The target is an F5/8 type C domain-containing protein from Bacteroidota.

Target sequence: MVVSNYGTEEKIVSDSTSIIQIKETMNGINWNEFHQVILSTDDHNWIEVGGSLIEDGLSSVYEENGQSFIINKPPSSIDHMTGILISYFNGDGKFKQENKYK

Starting minibinder: PPPPPDDDFDDFDLDELLEAAQSGGAEDVRRVIRQIIFRYFARRARTRLRRIWRRFRRRRGGSNGLYLVVFQMYRENRERMFRLLMARLFRRLQ

A model of the two together, with the target as the first chain:
């Protein structure tokens, strides 16, 4: 475990992701601390969910074709964020339809 | 440690912060600051993802997979960022 600049730590959970892995990762995080969870296909195509339940609130950002978009309303729960990640994994576009990004 | 880089803050984000301070209350200002911090770390994560992708491409010979990465940011760093953004807000209000 390596502490990065400003105390940020990174952990690569999987390089062969599954829906079960996504759910276990999201449920295993202590969301009383600030975390960011990212699904990525390449360095220009990724989605992020995260924040904390205590102080920071929740948020989501995705990048597509070199442009990034942030969710307009904070996700309502960890399960909401998990659903966003699963939609991105499936490639079905529901996360963009069900959430307004700007 | 070096000061947090503030050159990655979008002018749009600072304009949004100023609007919240002029028309909203302290709760609105805190909410906007949290969103700015979240965007900042998302942009920093992009740089880190590029380095991670280089390493995995070399090891896997160009295999395409969906990578799951978790970042944790400690409270002290977020509080420092919060203070920095408040200072910039006050300078903009003058």
């Amino acid at each position: 475990m390596v502490v990065s600049n400003y105390g940020t730590e990174e952990k690569i959970v999987s390089d062969s992701t599954s829906i079960i892995q996504i759910k276990e990762t999201m449920n295993g995080i202590n969301w009383n601390e600030f975390h960011q969870v990212i699904l990525s296909t390449d360095d220009h195509n990724w989605i992020e969910v995260g924040g904390s339940l205590i102080e920071d609130g929740l948020s989501s950002v995705y990048e597509e074709n070199g442009q990034s978009f942030i969710i307009n309303k904070p996700p309502s729960s960890i399960d909401h964020m998990t659903g966003i990640l699963i939609s991105y994994f499936n490639g079905d576009g529901k996360f963009k339809q069900e959430n307004k990004y700007k | 440690p070096p000061p947090p880089p503030d050159d990655d803050f979008d002018d749009f984000d600072l304009d949004e912060l100023l609007e919240a301070a002029q028309s909203g209350g302290a709760e609105d200002v805190r909410r906007v600051i949290r969103q700015i911090i979240f965007r900042y770390f998302a942009r920093r994560a992009r740089t880190r993802l590029r380095r991670i992708w280089r390493r995995f491409r070399r090891r896997r010979g160009g295999s395409n997979g969906l990578y799951l990465v978790v970042f944790q940011m400690y409270r002290e760093n977020r509080e420092r960022m919060f203070r920095l953004l408040m200072a910039r807000l006050f300078r903009r209000l003058q």

All structures here are computed rather than measured, and each gain or loss in binding reflects how a prediction model judges the mutant's interface.

## Mutant 1: positions 48, 57 and 67

Changing the binder's Arg48 to Lys, Arg57 to Gly and Tyr67 to His leaves predicted binding about level. Both arginines only graze the target, while Tyr67 rests against target Asp15 and pairs its backbone with target Ser40. The mutant cannot be placed reliably, so the tie says little about these side chains. The starting design remains the running best.

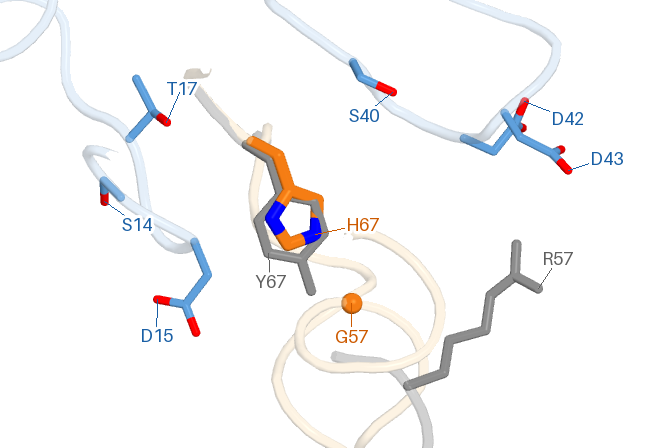
Tyr67 to His and Arg57 to Gly near target Asp15, Ser40 and Asp42, with old side chains gray, new ones orange and target residues blue. These views use one predicted model apiece and draw its polar contacts as dashes; the text goes by what most predictions agree on, which may be fewer bonds.

## Mutant 2: position 67

Tyr67 to Leu, on its own, brings a predicted gain. Leucine keeps the same contacts with target Asp15 and Ser40, and binder Glu16 loses its salt bridge to target Lys102. These contacts don't explain the improvement, though they suggest this strand position needs no aromatic ring. Leu67 joins the running best.

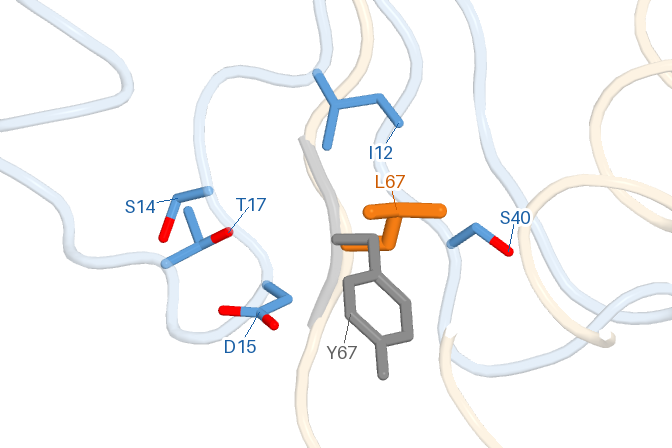
Tyr67 to Leu beside target Asp15 and Ser40.

## Mutant 3: position 67

With Leu67 to Ile, predicted binding hardly moves. Isoleucine preserves the backbone pairing with target Ser40 but no longer leans on target Asp15, which suggests that contact is dispensable. Leucine stays.

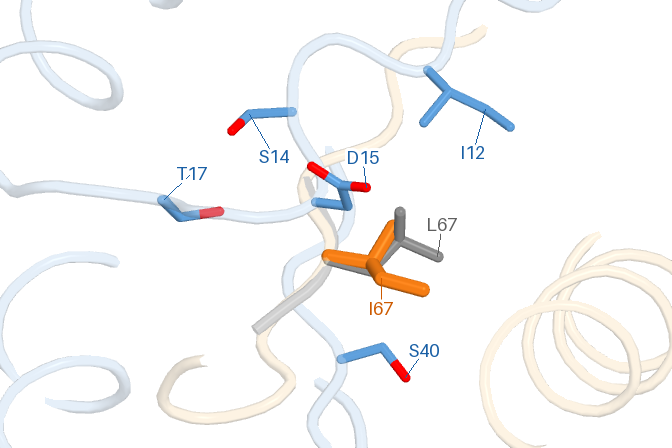
Leu67 to Ile near target Asp15 and Ser40.

## Mutant 4: position 72

Gln72 to Tyr makes no real difference to the prediction. Near the end of the binder's strand, glutamine touches target His35 and forms a backbone hydrogen bond with target Glu9. Tyrosine keeps His35, reaches target Glu33 and loses the backbone bond, perhaps an even trade. It is not kept.

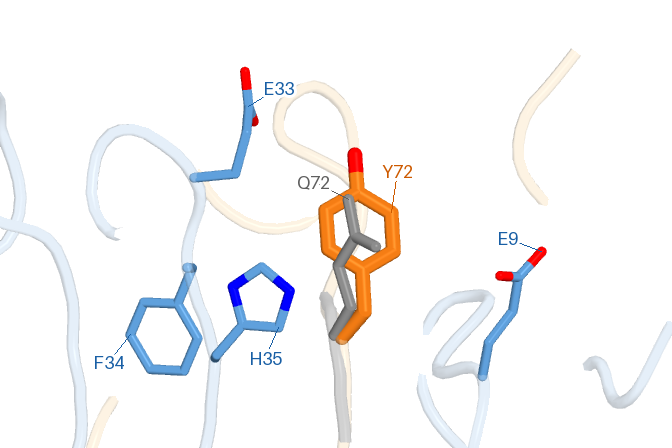
Gln72 to Tyr among target Glu9, Glu33 and His35.

## Mutant 5: position 41

A large predicted loss follows Phe41 to Gly. This residue in the binder's second helix only brushes target Gln36, yet the mutant has no dependable bound position. The ring may support the binder's own fold, or flexible glycine may weaken the helix. Phe41 is retained.

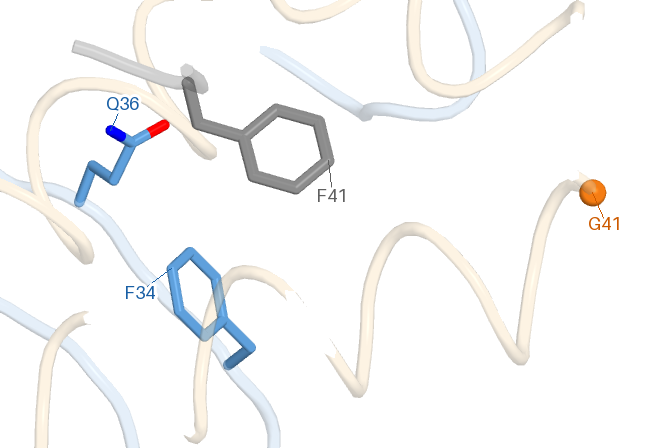
Phe41 to Gly near target Phe34 and Gln36, with the mutant laid onto the earlier design's pose.

## Mutant 6: position 46

Arg46 to Gly is roughly neutral for predicted binding. From the second helix, arginine forms a salt bridge with target Glu63 and a hydrogen bond with target Ser68; glycine merely skims target Trp46. Such polar links may add little because water competes for them. The running best is unchanged.

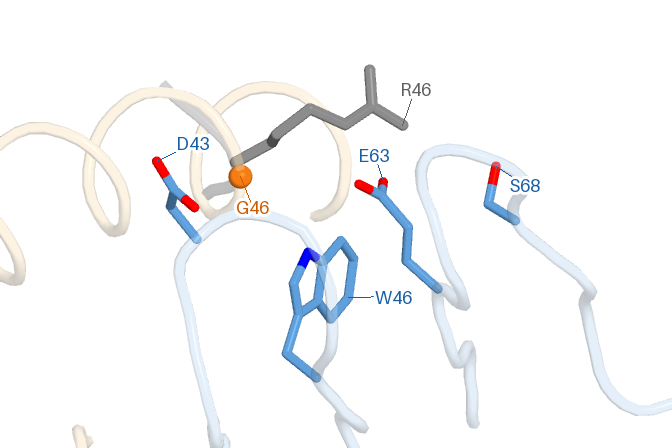
Arg46 to Gly near target Trp46, Glu63 and Ser68.

## Mutant 7: positions 12, 46 and 66

Together, Phe12 to Glu, Arg46 to Gly and Leu66 to Gln yield a predicted gain. Binder position 12 has no lasting target contact either way, and Gly46 again gives up its polar links. In the loop before the strand, Gln66 keeps leucine's contacts with target Thr17, Leu39, Thr41 and Phe89, and its amide adds a hydrogen bond to the Phe89 backbone.

That bond is a plausible contributor, and Gly46 alone was neutral, but no single change can claim the credit. All three carry forward.

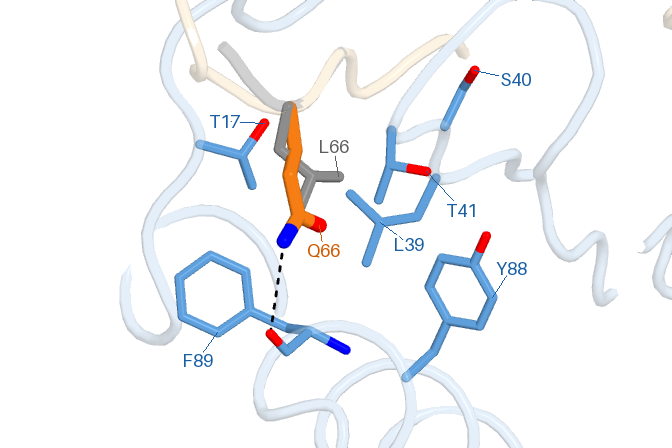
Leu66 to Gln among target Thr17, Leu39, Thr41 and Phe89.

## Mutant 8: position 39

Arg39 to Gly produces a predicted loss. Arginine lies against target Ile70, a contact its long hydrocarbon stem suits, and glycine reaches nothing consistently. Lost packing or a looser second helix could be responsible. Arg39 stays.

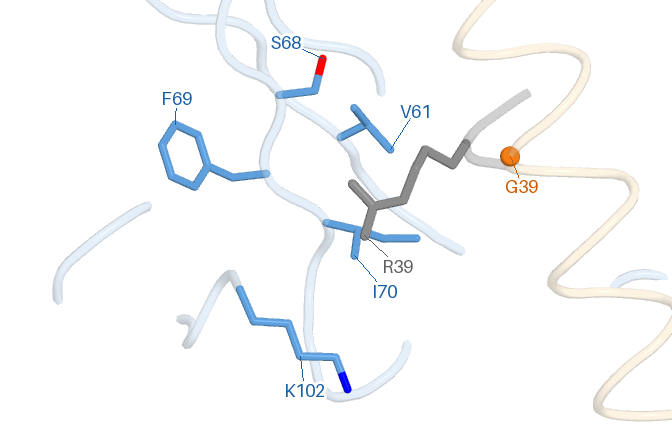
Arg39 to Gly near target Val61, Ile70 and Lys102.

## Mutant 9: position 57

Predicted binding also shows a loss with Arg57 to Leu. In the running best, this arginine late in the second helix forms a salt bridge with target Asp43, while leucine finds no steady partner. A hydrophobic group probably suits this acidic loop poorly, although the uncertain tie with Gly57 in mutant 1 cautions against calling the bridge essential. The change is dropped.

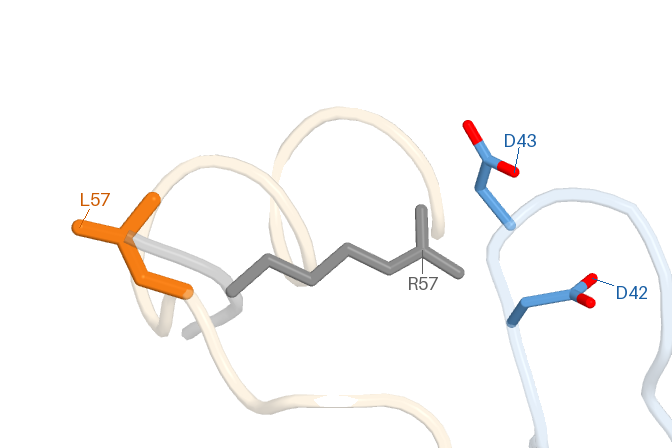
Arg57 to Leu beside target Asp42 and Asp43.

## Mutant 10: position 71

Phe71 to Lys comes out as a predicted loss. Phenylalanine sits on the binder's strand against target Glu10, Gln36 and Ile38. Lysine keeps the backbone pairing with Gln36 but swaps its packing there for target Thr8, and forms no salt bridge with Glu10. A broad, nonpolar ring likely covers this patch better, and Phe71 remains.

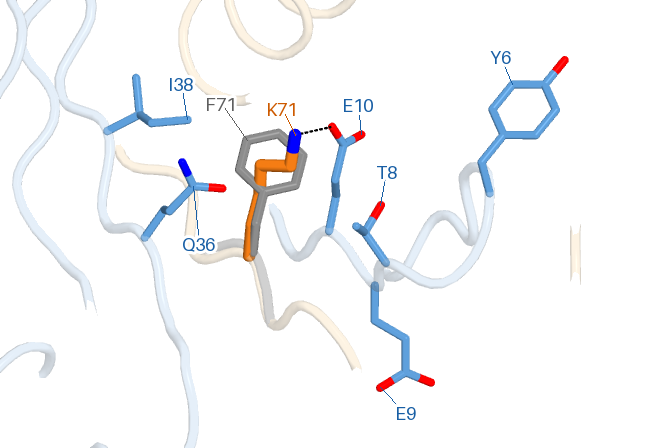
Phe71 to Lys among target Thr8, Glu10, Gln36 and Ile38.

## Mutant 11: position 42

For Ala42 to Leu, the prediction is a loss. Alanine, in the second helix, meets target Val61, and leucine additionally touches target Glu48. Elsewhere, salt bridges to target Glu10 and Lys102 disappear, along with a backbone pairing to target Thr17. The extra bulk may nudge the binder out of place, so alanine stays.

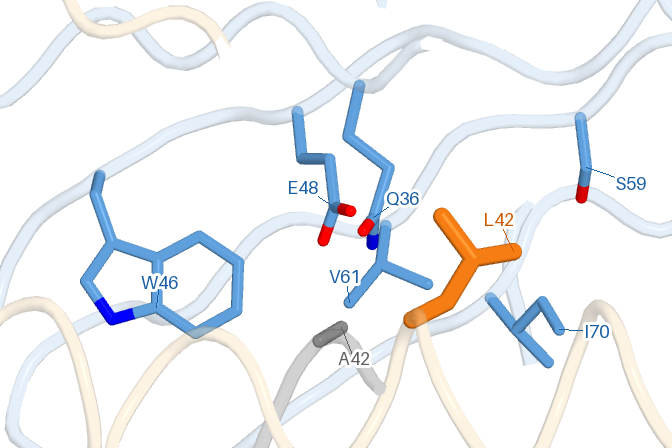
Ala42 to Leu near target Glu48 and Val61.

## Mutant 12: position 38

Phe38 to His earns a predicted gain. From the second helix, phenylalanine covers target Phe34, Gly51 and Gly57 through Ser59. Histidine settles against target Glu48, Gly50 and Ser59 and hydrogen bonds to Glu48, while binder Arg34 picks up target Glu55 and Asp56. A smaller ring that can hydrogen bond seems to suit this partly polar surface. His38 enters the running best.

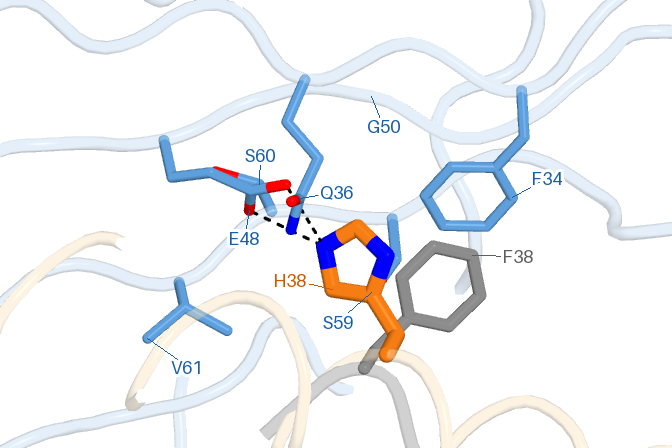
Phe38 to His among target Phe34, Glu48, Gly50 and Ser59.

## Mutant 13: positions 4, 68 and 70

Combining Pro4 to Met, Leu68 to His and Val70 to Arg gives a large predicted loss. Binder position 4 has no steady target contact before or after. On the strand, Leu68 and Val70 face a mostly hydrophobic patch including target Val13, Thr25, Ile29 and Leu39.

His68 stays in that patch but loses its backbone pairing with target Ser14, while Arg70 leaves Val13 and hydrogen bonds to target His35. Burying polar groups here is the likely cost, though the changes cannot be separated. None is kept.

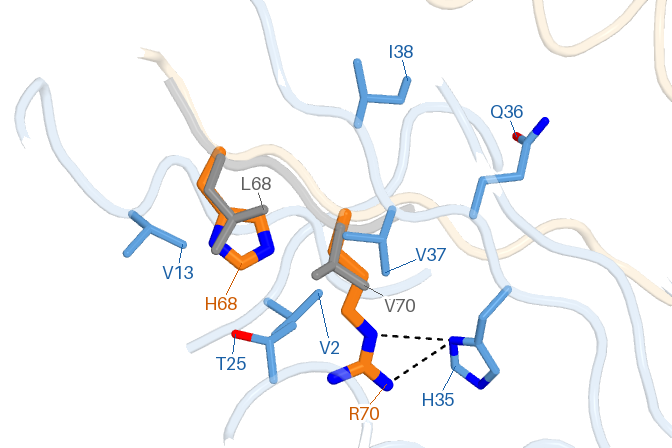
Leu68 to His and Val70 to Arg near target Val13, Thr25, His35 and Val37.

## Mutant 14: positions 2, 56 and 70

Pro2 to Met, Phe56 to Leu and Val70 to Ala leave the prediction essentially flat. Met2 loses a faint touch on target Tyr6, and Leu56 keeps target Asp15 but releases target Ile12. Ala70 holds its backbone pairing with target Lys11 while giving up target Val13 and Ile29. Smaller nonpolar residues appear tolerable at 56 and 70, at least in this combination. The running best stands.

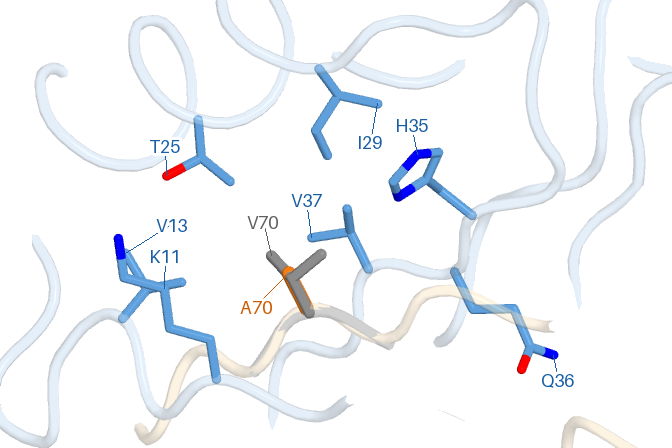
Val70 to Ala near target Lys11, Val13 and Ile29.

## Mutant 15: position 53

Trp53 to Tyr registers a predicted loss. Tryptophan, in the second helix, spans target Ser40 through Asp43, hydrogen bonding to Ser40 and the Asp42 backbone. Tyrosine bonds to the target's Thr41 backbone instead and leaves Ser40, and binder Arg57 loses its bridge to Asp43. The larger ring probably fits this stretch better, and Trp53 is retained.

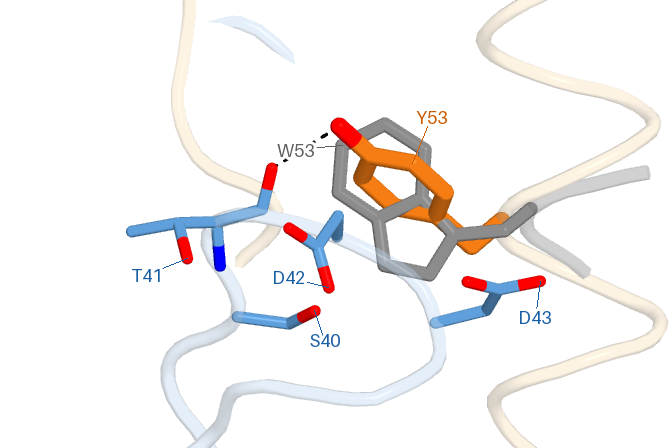
Trp53 to Tyr along target Ser40, Thr41, Asp42 and Asp43.

## Mutant 16: position 73

Met73 to Val delivers a large predicted gain. Just past the binder's strand, both residues pack and pair backbones with target Phe34, but valine no longer touches target Thr8. Binder Ile52 gains target Glu10, while backbone bonds to target Glu9 and Ser14 vanish. The contacts don't account for so large a gain; valine's preference for an extended backbone may steady the strand's end. Val73 is kept.

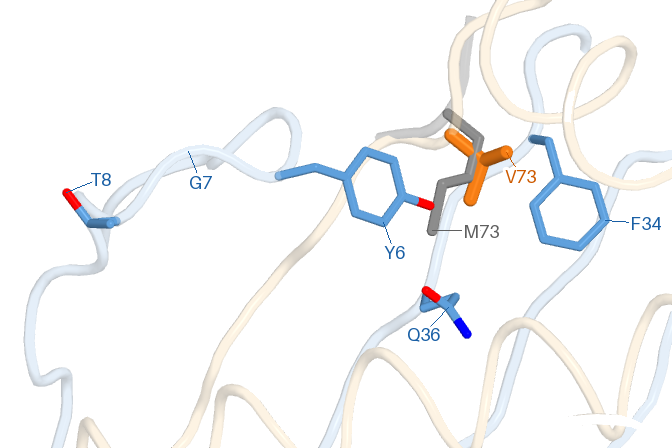
Met73 to Val near target Thr8 and Phe34.

## The resulting design

Mutant 16 is the best overall, with a confidently modelled interface and a large predicted gain over the start. It carries Phe12 to Glu, Phe38 to His, Arg46 to Gly, Leu66 to Gln, Tyr67 to Leu and Met73 to Val.

Final sequence: PPPPPDDDFDDEDLDELLEAAQSGGAEDVRRVIRQIIHRYFARRAGTRLRRIWRRFRRRRGGSNGQLLVVFQVYRENRERMFRLLMARLFRRLQ

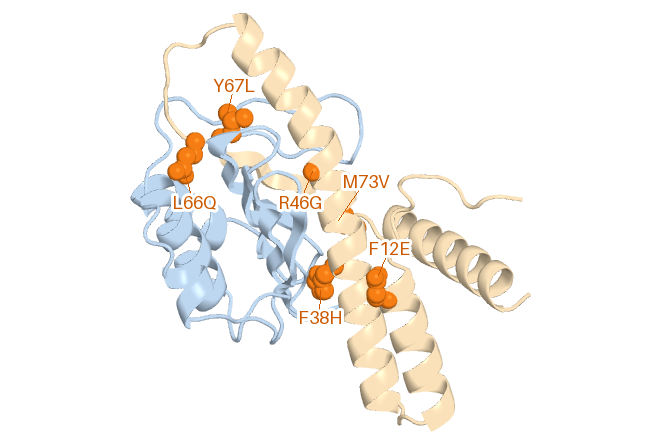
The whole final complex, with the target pale blue, the binder pale orange and side chains that differ from the start as orange spheres.

## What this target wants

The predictions favor a binder strand whose backbone pairs with target Phe34, Gln36, Ile38 and Ser40 on one side and Val13 on the other. Its side chains do best mostly nonpolar: leucine or isoleucine at 67, leucine at 68, a small hydrophobic residue at 70, phenylalanine at 71 and valine just beyond at 73. Gln66 can reach the target's Phe89 backbone, though its benefit is never isolated.

Along the binder's second helix, they favor histidine at 38, whose hydrogen bonds shift to the target's Asp56 and Gly57 backbone in the final model. They also favor a small residue at 42 against target Val61, tryptophan at 53 across target Ser40 to Asp43, and arginine over leucine at 57.

The predictions argue against glycine at binder positions 39 and 41, leucine's bulk at 42, lysine at 71, and polar residues at 68 and 70 together.